# Shaping a minibinder against a VRR-NUC domain protein

A phenylalanine on one of the target's strands offers a nonpolar surface to two binder helices at once. The target is a VRR-NUC domain-containing protein from Lactobacillales, and the binder is a helical, 75-residue minibinder.

Target sequence: MKLSEGEFQKKVIKYLKDNDVWFVKYWGGSKFTKEGVPDILACINGEFHGIELKSDGTSYNETVLQARSLAGINANGGSGYVLRPTKTPNPKHPEFDYYCLNFKQWKERWFE

Starting binder: MSAEEEFRIIAQLPPEEARRAAAELLRRAGRSRDLEERLHSAILFIGLIVFAEVPDMEEKLRRFRELERRRRASQ

Folding the sequences together gives this model.
């Protein structure tokens, strides 16, 4: 069964809370996500993360503005990426330097 | 100094100086033990990155003020 973006968001938020991670969620300002503000801003292991959440599937891709913002975070020493439940398609906008992870890879990289 | 005033100053810096300031903000956002400083630095950094391509300073400031206002509402 595929998780919706909203269901996946709840799963990610629960994981952050369970690990006592400081974060800010911009869900109430959907226009800001359209302008490229990542869905979640988090501090994980002393590093700033910008996290763009998507559901699985090839039609659920980040916008140019979202990609540019993630690349800006990466260029300044943070970690900016798209996070999906199980899929890791190539970045939709390869002219920007960011990456895609799934939930398992994300947990392995920064929590395990 | 207010976050809006700091945003204005950094947004007007030459590119190399602006990049260094943005990098320092990001470092504070990740490492500061003061939660208010962490939040301040994170929102300021994100505003600078997201609105970098907006050419008019008054419009940049308007968007930053809204971003900062919404940050408080989402906390």
């Amino acid at each position: 069964m595929k998780l919706s973006e909203g269901e996946f968001q709840k799963k990610v938020i629960k994981y952050l809370k369970d690990n006592d991670v400081w974060f800010v969620k911009y869900w109430g300002g959907s226009k800001f996500t359209k302008e490229g503000v990542p869905d979640i801003l988090a501090c994980i292991n002393g590093e700033f993360h910008g996290i763009e959440l998507k559901s699985d599937g090839t039609s659920y891709n980040e916008t140019v503005l979202q990609a540019r913002s993630l690349a800006g975070i990466n260029a300044n020493g943070g970690s900016g990426y798209v996070l999906r439940p199980t899929k890791t398609p190539n970045p939709k906008h390869p002219e920007f330097d960011y990456y895609c992870l799934n939930f398992k890879q994300w947990k392995e990289r920064w929590f395990e | 100094m207010s976050a809006e005033e700091e945003f204005r100053i950094i947004a007007q810096l030459p590119p190399e100086e602006a990049r260094r300031a943005a990098a320092e903000l990001l470092r504070r956002a990740g490492r500061s033990r003061d939660l208010e400083e962490r939040l301040h630095s994170a929102i300021l950094f994100i505003g600078l990155i997201v609105f970098a391509e907006v050419p008019d300073m008054e419009e940049k400031l308007r968007r930053f003020r809204e971003l900062e206002r919404r940050r408080r509402a989402s906390q």

All structures and binding effects here are computed; nothing is measured. Each round alters the working design, the best binder so far, and is judged against it.

## Helices 2 and 4, around the central patch

Binder Arg31, on helix 2, rests against target loop residue Gly46. What would you expect R31Q to do to binding?

Probably weaken it greatly, the prediction says. Glutamine only grazes Gly46, and binder Ile46 loses target Ile73. Arginine's reach may help seat this edge.

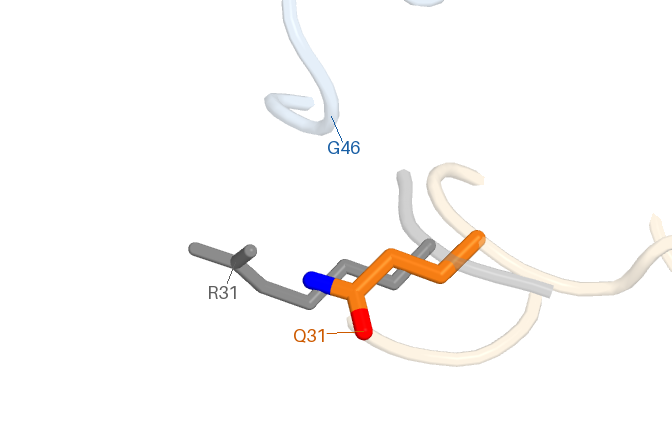
R31Q beside target Gly46, with the old side chain gray, the new one orange and the target blue. The close-ups each come from a single predicted structure, whose polar contacts are dashed; the discussion ignores those that don't recur across predictions.

Binder Arg70, on helix 4, lies against target Phe32. How would you characterise the impact of R70I on the bound state?

The modelled complex is destabilised. Isoleucine keeps Phe32 and adds target Tyr26, but binder Ile46 loses target Ile73. The local gain may come at the expense of central packing.

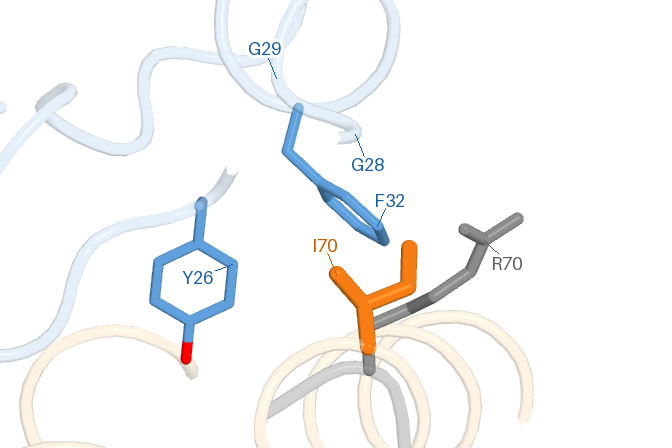
R70I with target Tyr26 and Phe32.

Binder Ala23, on helix 2, skims target Asn76, while Arg70 meets target Phe32. What's the verdict on A23Y with R70S?

Unfavorable: much weaker predicted binding. Tyrosine contacts target Gly72 and Asn76, while serine only brushes target Trp22. The binder shifts, its Ala29 leaving target Phe48 and its Arg38 leaving target Trp22 and Cys43. Either change could be responsible.

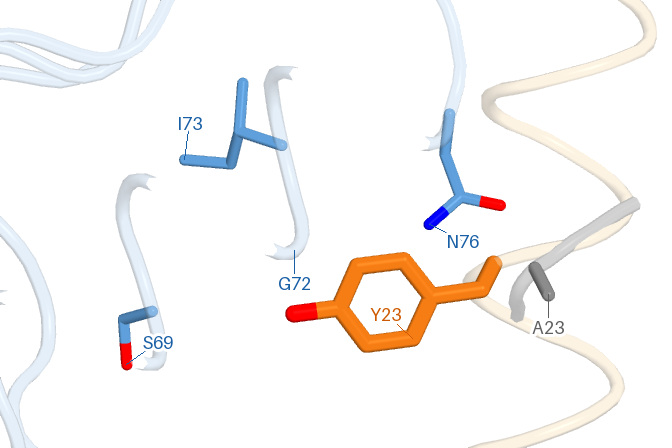
A23Y near target Gly72 and Asn76, with the old binder overlaid on the new pose.

Binder Leu26, on helix 2, nestles against target Phe48, Asn76, Gly77 and Gly78; Glu66, on helix 4, meets target Phe32. Briefly: L26F plus E66Y, and binding?

The pair is predicted to impair it severely. No reliable bound arrangement emerges, so crowding by the larger rings is only a guess.

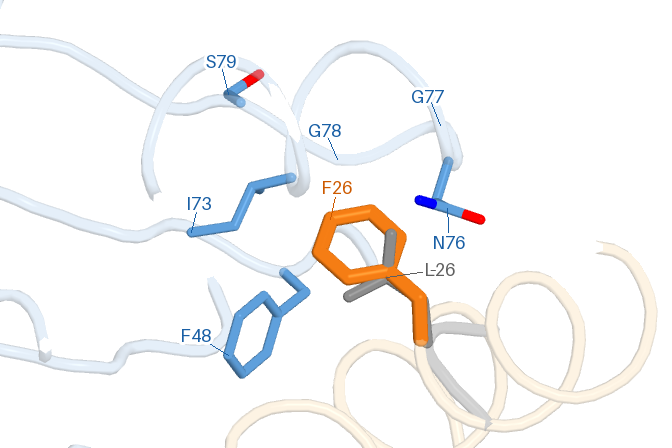
L26F overlaid on the earlier pose, near target Phe48, Asn76 and Gly77.

Binder Ala22, on helix 2, hardly reaches target Asn76. Assume A22R is introduced: is binding predicted to drop?

No, it is predicted to rise, and A22R joins the working design. Arginine hydrogen-bonds to Asn76, its long polar side chain apparently bridging the gap. Binder Ser74 gains a hydrogen bond to the backbone of target Phe23, and binder Ile46 trades target Val37 and Phe48 for Pro38.

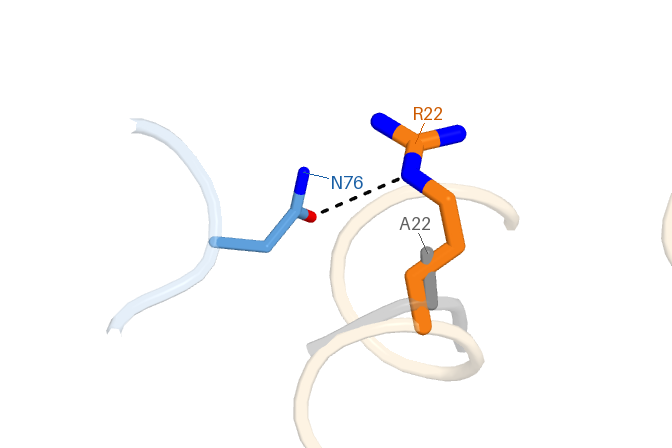
A22R with target Asn76.

## Helix 3 and its neighbours

Binder Glu53, in a loop, leans on target Arg68. What would you expect from E53G?

Much weaker predicted binding. Glycine holds no lasting contact. Binder Leu35 gains target Trp22, but binder Arg31, Arg38 and Ile43 lose target Gly46, Cys43 and Tyr26, respectively. A looser loop and the loss of negative charge near Arg68 may both contribute.

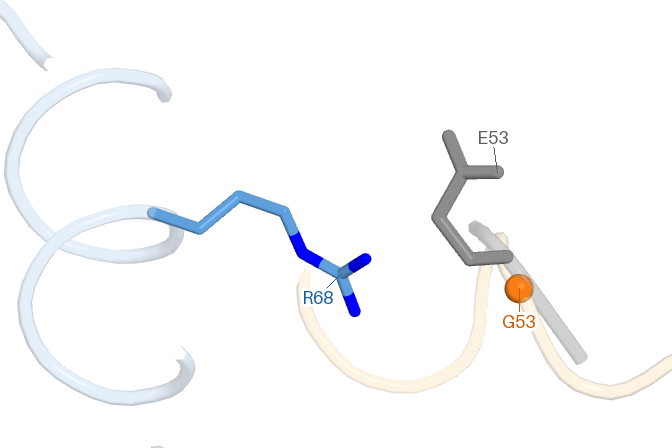
E53G with target Arg68.

Binder Phe45, on helix 3, sits against target Phe48, Ile73 and Asn76. How does F45L affect the bound state?

It is destabilised in the prediction. Leucine retains only Phe48, suggesting it cannot span the patch as the ring does. New contacts from binder Leu35 to target Trp22 and binder Ile49 to target Ile73 do not compensate.

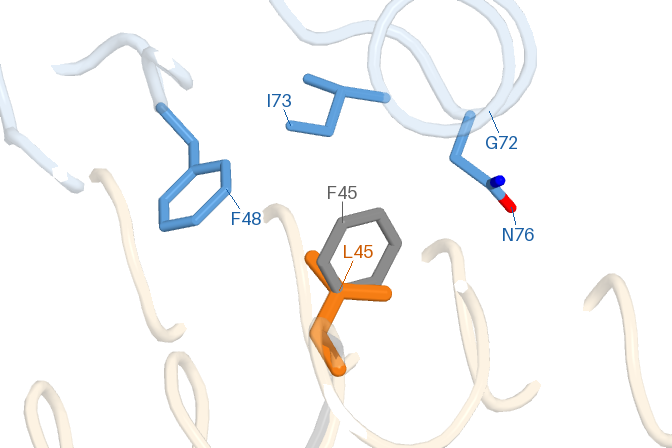
F45L with target Phe48, Ile73 and Asn76.

Binder Gly30, on helix 2, lightly touches target Cys43, Gly46, Glu47 and Phe48; Phe51, on helix 3, grazes target Glu35. What's the verdict on G30Y with F51R?

Unfavorable: far weaker computed binding, with no trustworthy placement of the binder. Tyrosine may lack room where glycine fits, but neither change is tested alone.

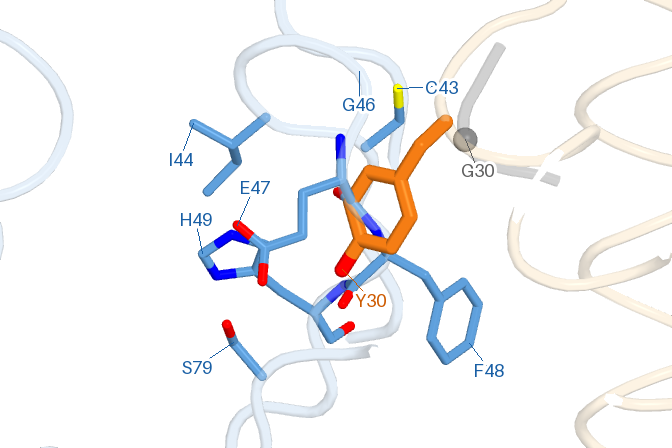
G30Y overlaid on the earlier pose, near target Cys43, Gly46, Glu47 and Phe48.

Binder Val50, on helix 3, contacts target Glu35, Gly36 and Val37, with a backbone hydrogen bond to target Arg68. Binder Phe45 spans target Phe48, Ile73 and Asn76. In short: F45L plus V50A, and binding?

They impair it, as modelled. Leucine again keeps only Phe48, and alanine only the backbone bond, although binder Ile49 gains target Ile73 and binder Arg63 gains target Glu35. Lost packing is a plausible cause, but F45L already hurts alone, so the share of V50A is unclear.

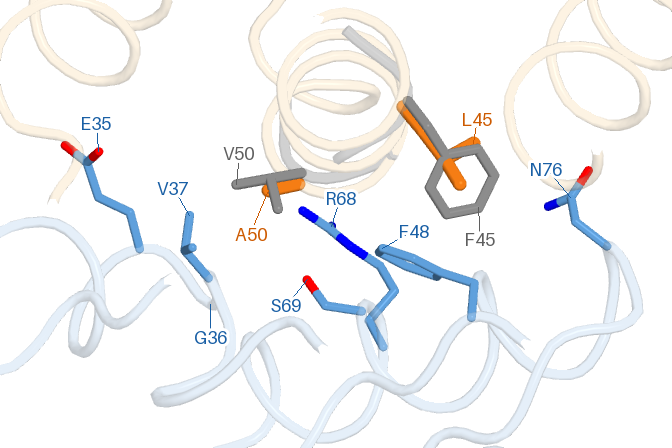
V50A and F45L with target Glu35, Val37, Phe48 and Arg68.

## Helix 4 and the nonpolar centre

Binder Arg72, on helix 4, lies against target Trp27. If R72M is introduced, is binding predicted to drop?

No, it is predicted to stay about level, and the change is not kept. Methionine finds no steady partner, and binder Ser74 loses its hydrogen bonding to target Phe23. These contacts appear dispensable.

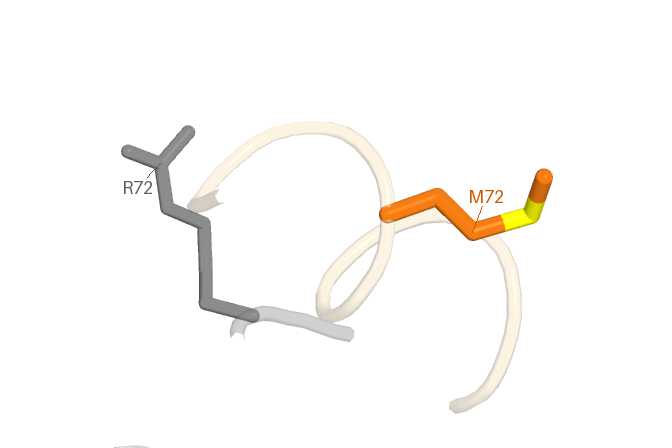
R72M, with the old binder overlaid on the new pose.

Binder Arg19, on helix 2, brushes target Ala75 and Asn76, while Phe45 covers target Phe48, Ile73 and Asn76. What should R19Q with F45Y do to binding, if anything?

The expectation is a large weakening. Glutamine hydrogen-bonds to Asn76; tyrosine keeps Phe48 and Asn76 but exchanges packing against Ile73 for a hydrogen bond to its backbone. Binder Glu53 gains a salt bridge with target Arg68, and binder Val50 loses target Gly36. Burying a hydroxyl may cost more than the new bonds repay, though R19Q could also contribute.

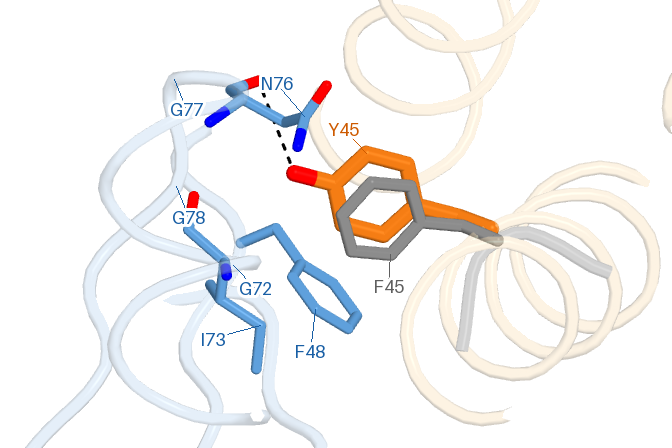
F45Y with target Phe48, Ile73 and Asn76.

On binder helix 4, Arg63 forms a salt bridge with target Glu35, and Glu66 touches target Phe32. How does the bound state respond to R63I with E66A?

The computed complex is strongly destabilised. Isoleucine merely skims Phe32 and Glu35, while alanine still meets Phe32. The missing salt bridge is a likely cause, although this round does not isolate it.

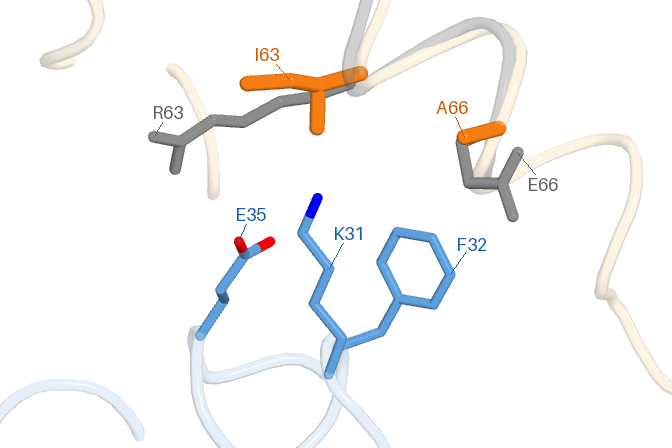
E66A and R63I with target Lys31, Phe32 and Glu35.

Binder Ala73, late in helix 4, just reaches target Phe23 and Val24. What's the verdict on A73R?

Indifferent: no real difference in predicted binding, so alanine stays. Arginine makes no lasting contact, perhaps facing solvent. Binder Val50 loses target Gly36, and binder Ser74 a hydrogen bond to target Phe23, at little apparent cost.

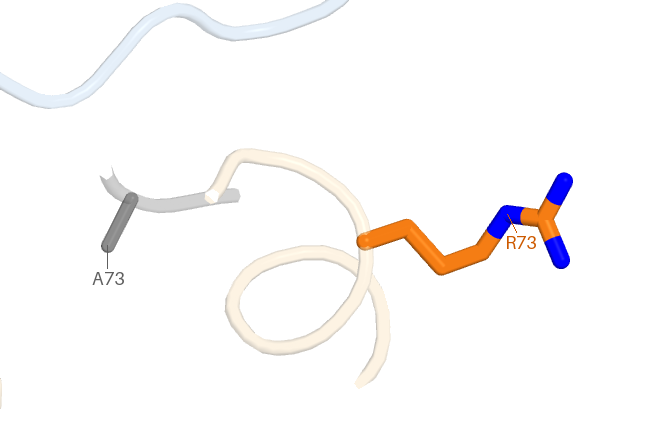
A73R, with the old binder overlaid on the new pose.

Binder Ala42, on helix 3, fits against target Trp22 and Phe48. Briefly: A42L and binding?

It is predicted to impair it badly. Leucine adds target Leu41, and contacts appear elsewhere, including a hydrogen bond from binder Arg31 to the backbone of target Gly46. Yet binder Ile43, Phe45 and Ile46 lose target Tyr26, Phe48 and Pro38, respectively. The extra bulk probably displaces its neighbours.

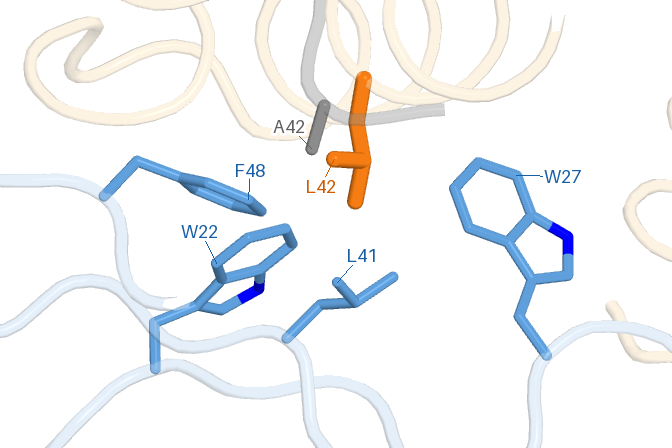
A42L with target Trp22, Leu41 and Phe48.

Binder Arg22 hydrogen-bonds to target Asn76, which Phe45 also touches along with target Phe48 and Ile73. Suppose R22M and F45W are introduced: is binding predicted to drop?

Yes, sharply, and no dependable bound structure results. Methionine cannot replace arginine as a hydrogen-bond donor, and tryptophan may be oversized, but their effects cannot be separated.

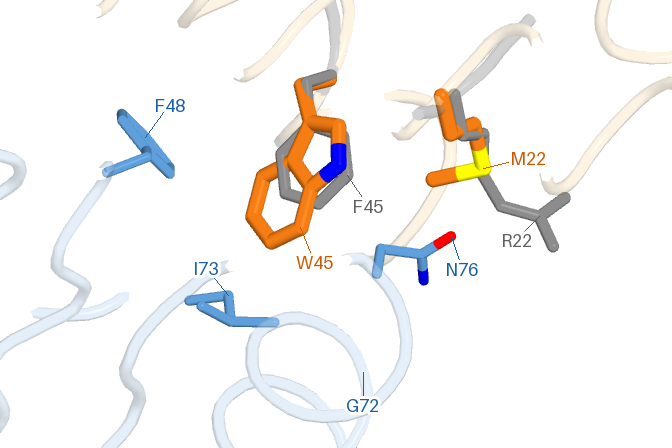
F45W and R22M with target Phe48, Ile73 and Asn76.

Binder Arg71, on helix 4, rests on target Tyr26. What would you expect R71L to do to binding?

Probably strengthen it, by the prediction, so R71L joins the working design. Leucine keeps Tyr26 and adds target Leu41, suggesting that a nonpolar side chain suits this spot. Binder Ser74 gains a hydrogen bond to the backbone of target Lys25, while binder Ala42, Ile43 and Val50 lose target Trp22, Tyr26 and Gly36, respectively.

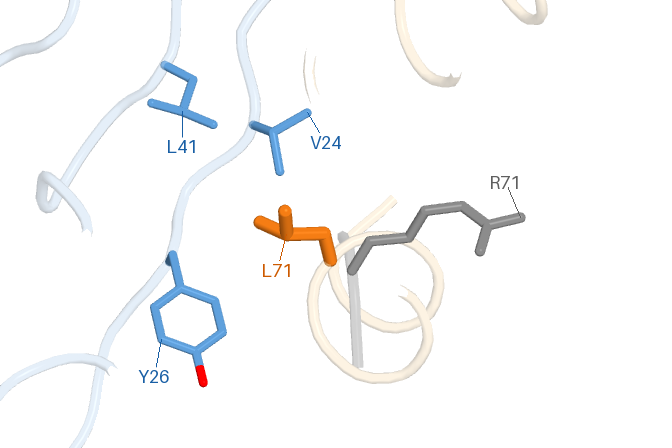
R71L with target Val24, Tyr26 and Leu41.

Binder Leu26 now contacts target Phe48, Asn76 and Gly77, and binder Phe51 meets target Phe32. How would you characterise the impact of L26A with F51L?

The modelled bound state is stabilised, and both changes are kept. Alanine touches only Gly77, and the new leucine has no steady partner. The contacts do not explain this gain, and neither change can claim it alone.

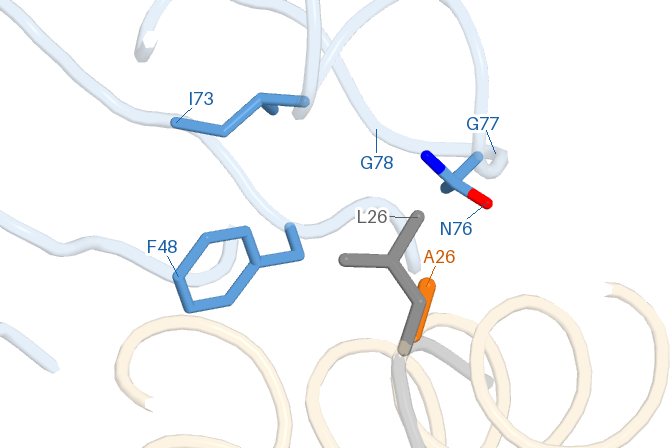
L26A with target Phe48, Asn76 and Gly77.

## The whole interface

The best design carries A22R, L26A, F51L and R71L. It is predicted to bind far better than the start, with a confidently modelled interface.

Final binder: MSAEEEFRIIAQLPPEEARRARAELARRAGRSRDLEERLHSAILFIGLIVLAEVPDMEEKLRRFRELERRLRASQ

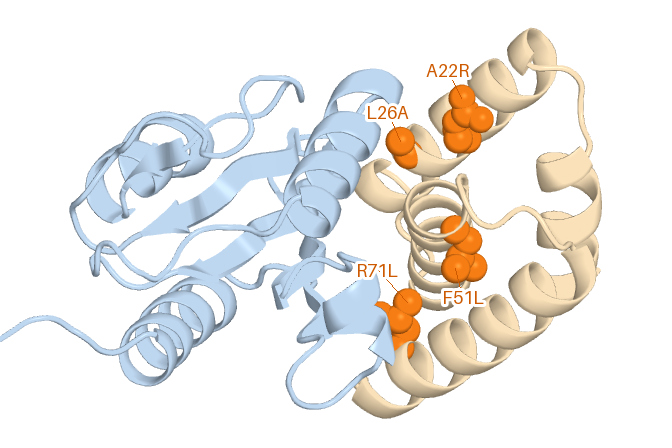
The final complex, with the target pale blue, the binder pale orange and side chains that differ from the start as orange spheres.

What does this target want from a binder?

The predictions favor a closely fitted nonpolar centre: binder Phe45 across target Phe48, Ile73 and Asn76, little Ala42 against target Trp22 and Phe48, and aliphatic Ile46, Ile49 and Val50 continuing along helix 3. On helix 4, they favor Leu71 against target Tyr26 and Leu41.

Around that centre, they favor long charged side chains: binder Arg22 for target Asn76, Glu53 for target Arg68 and, less certainly, Arg63 for target Glu35, with binder Arg31 and Arg70 retained. Binder Ala26 and Leu51 are supported only as a pair, while binder positions 72 and 73 tolerate the changes tried.

They argue against enlarging binder Ala42, replacing Phe45 or putting glycine at position 53. Aromatic rings at binder positions 23, 26 and 30 are suspect, though tried only alongside other changes. Extra contacts alone do not promise stronger predicted binding, especially when central packing is disturbed.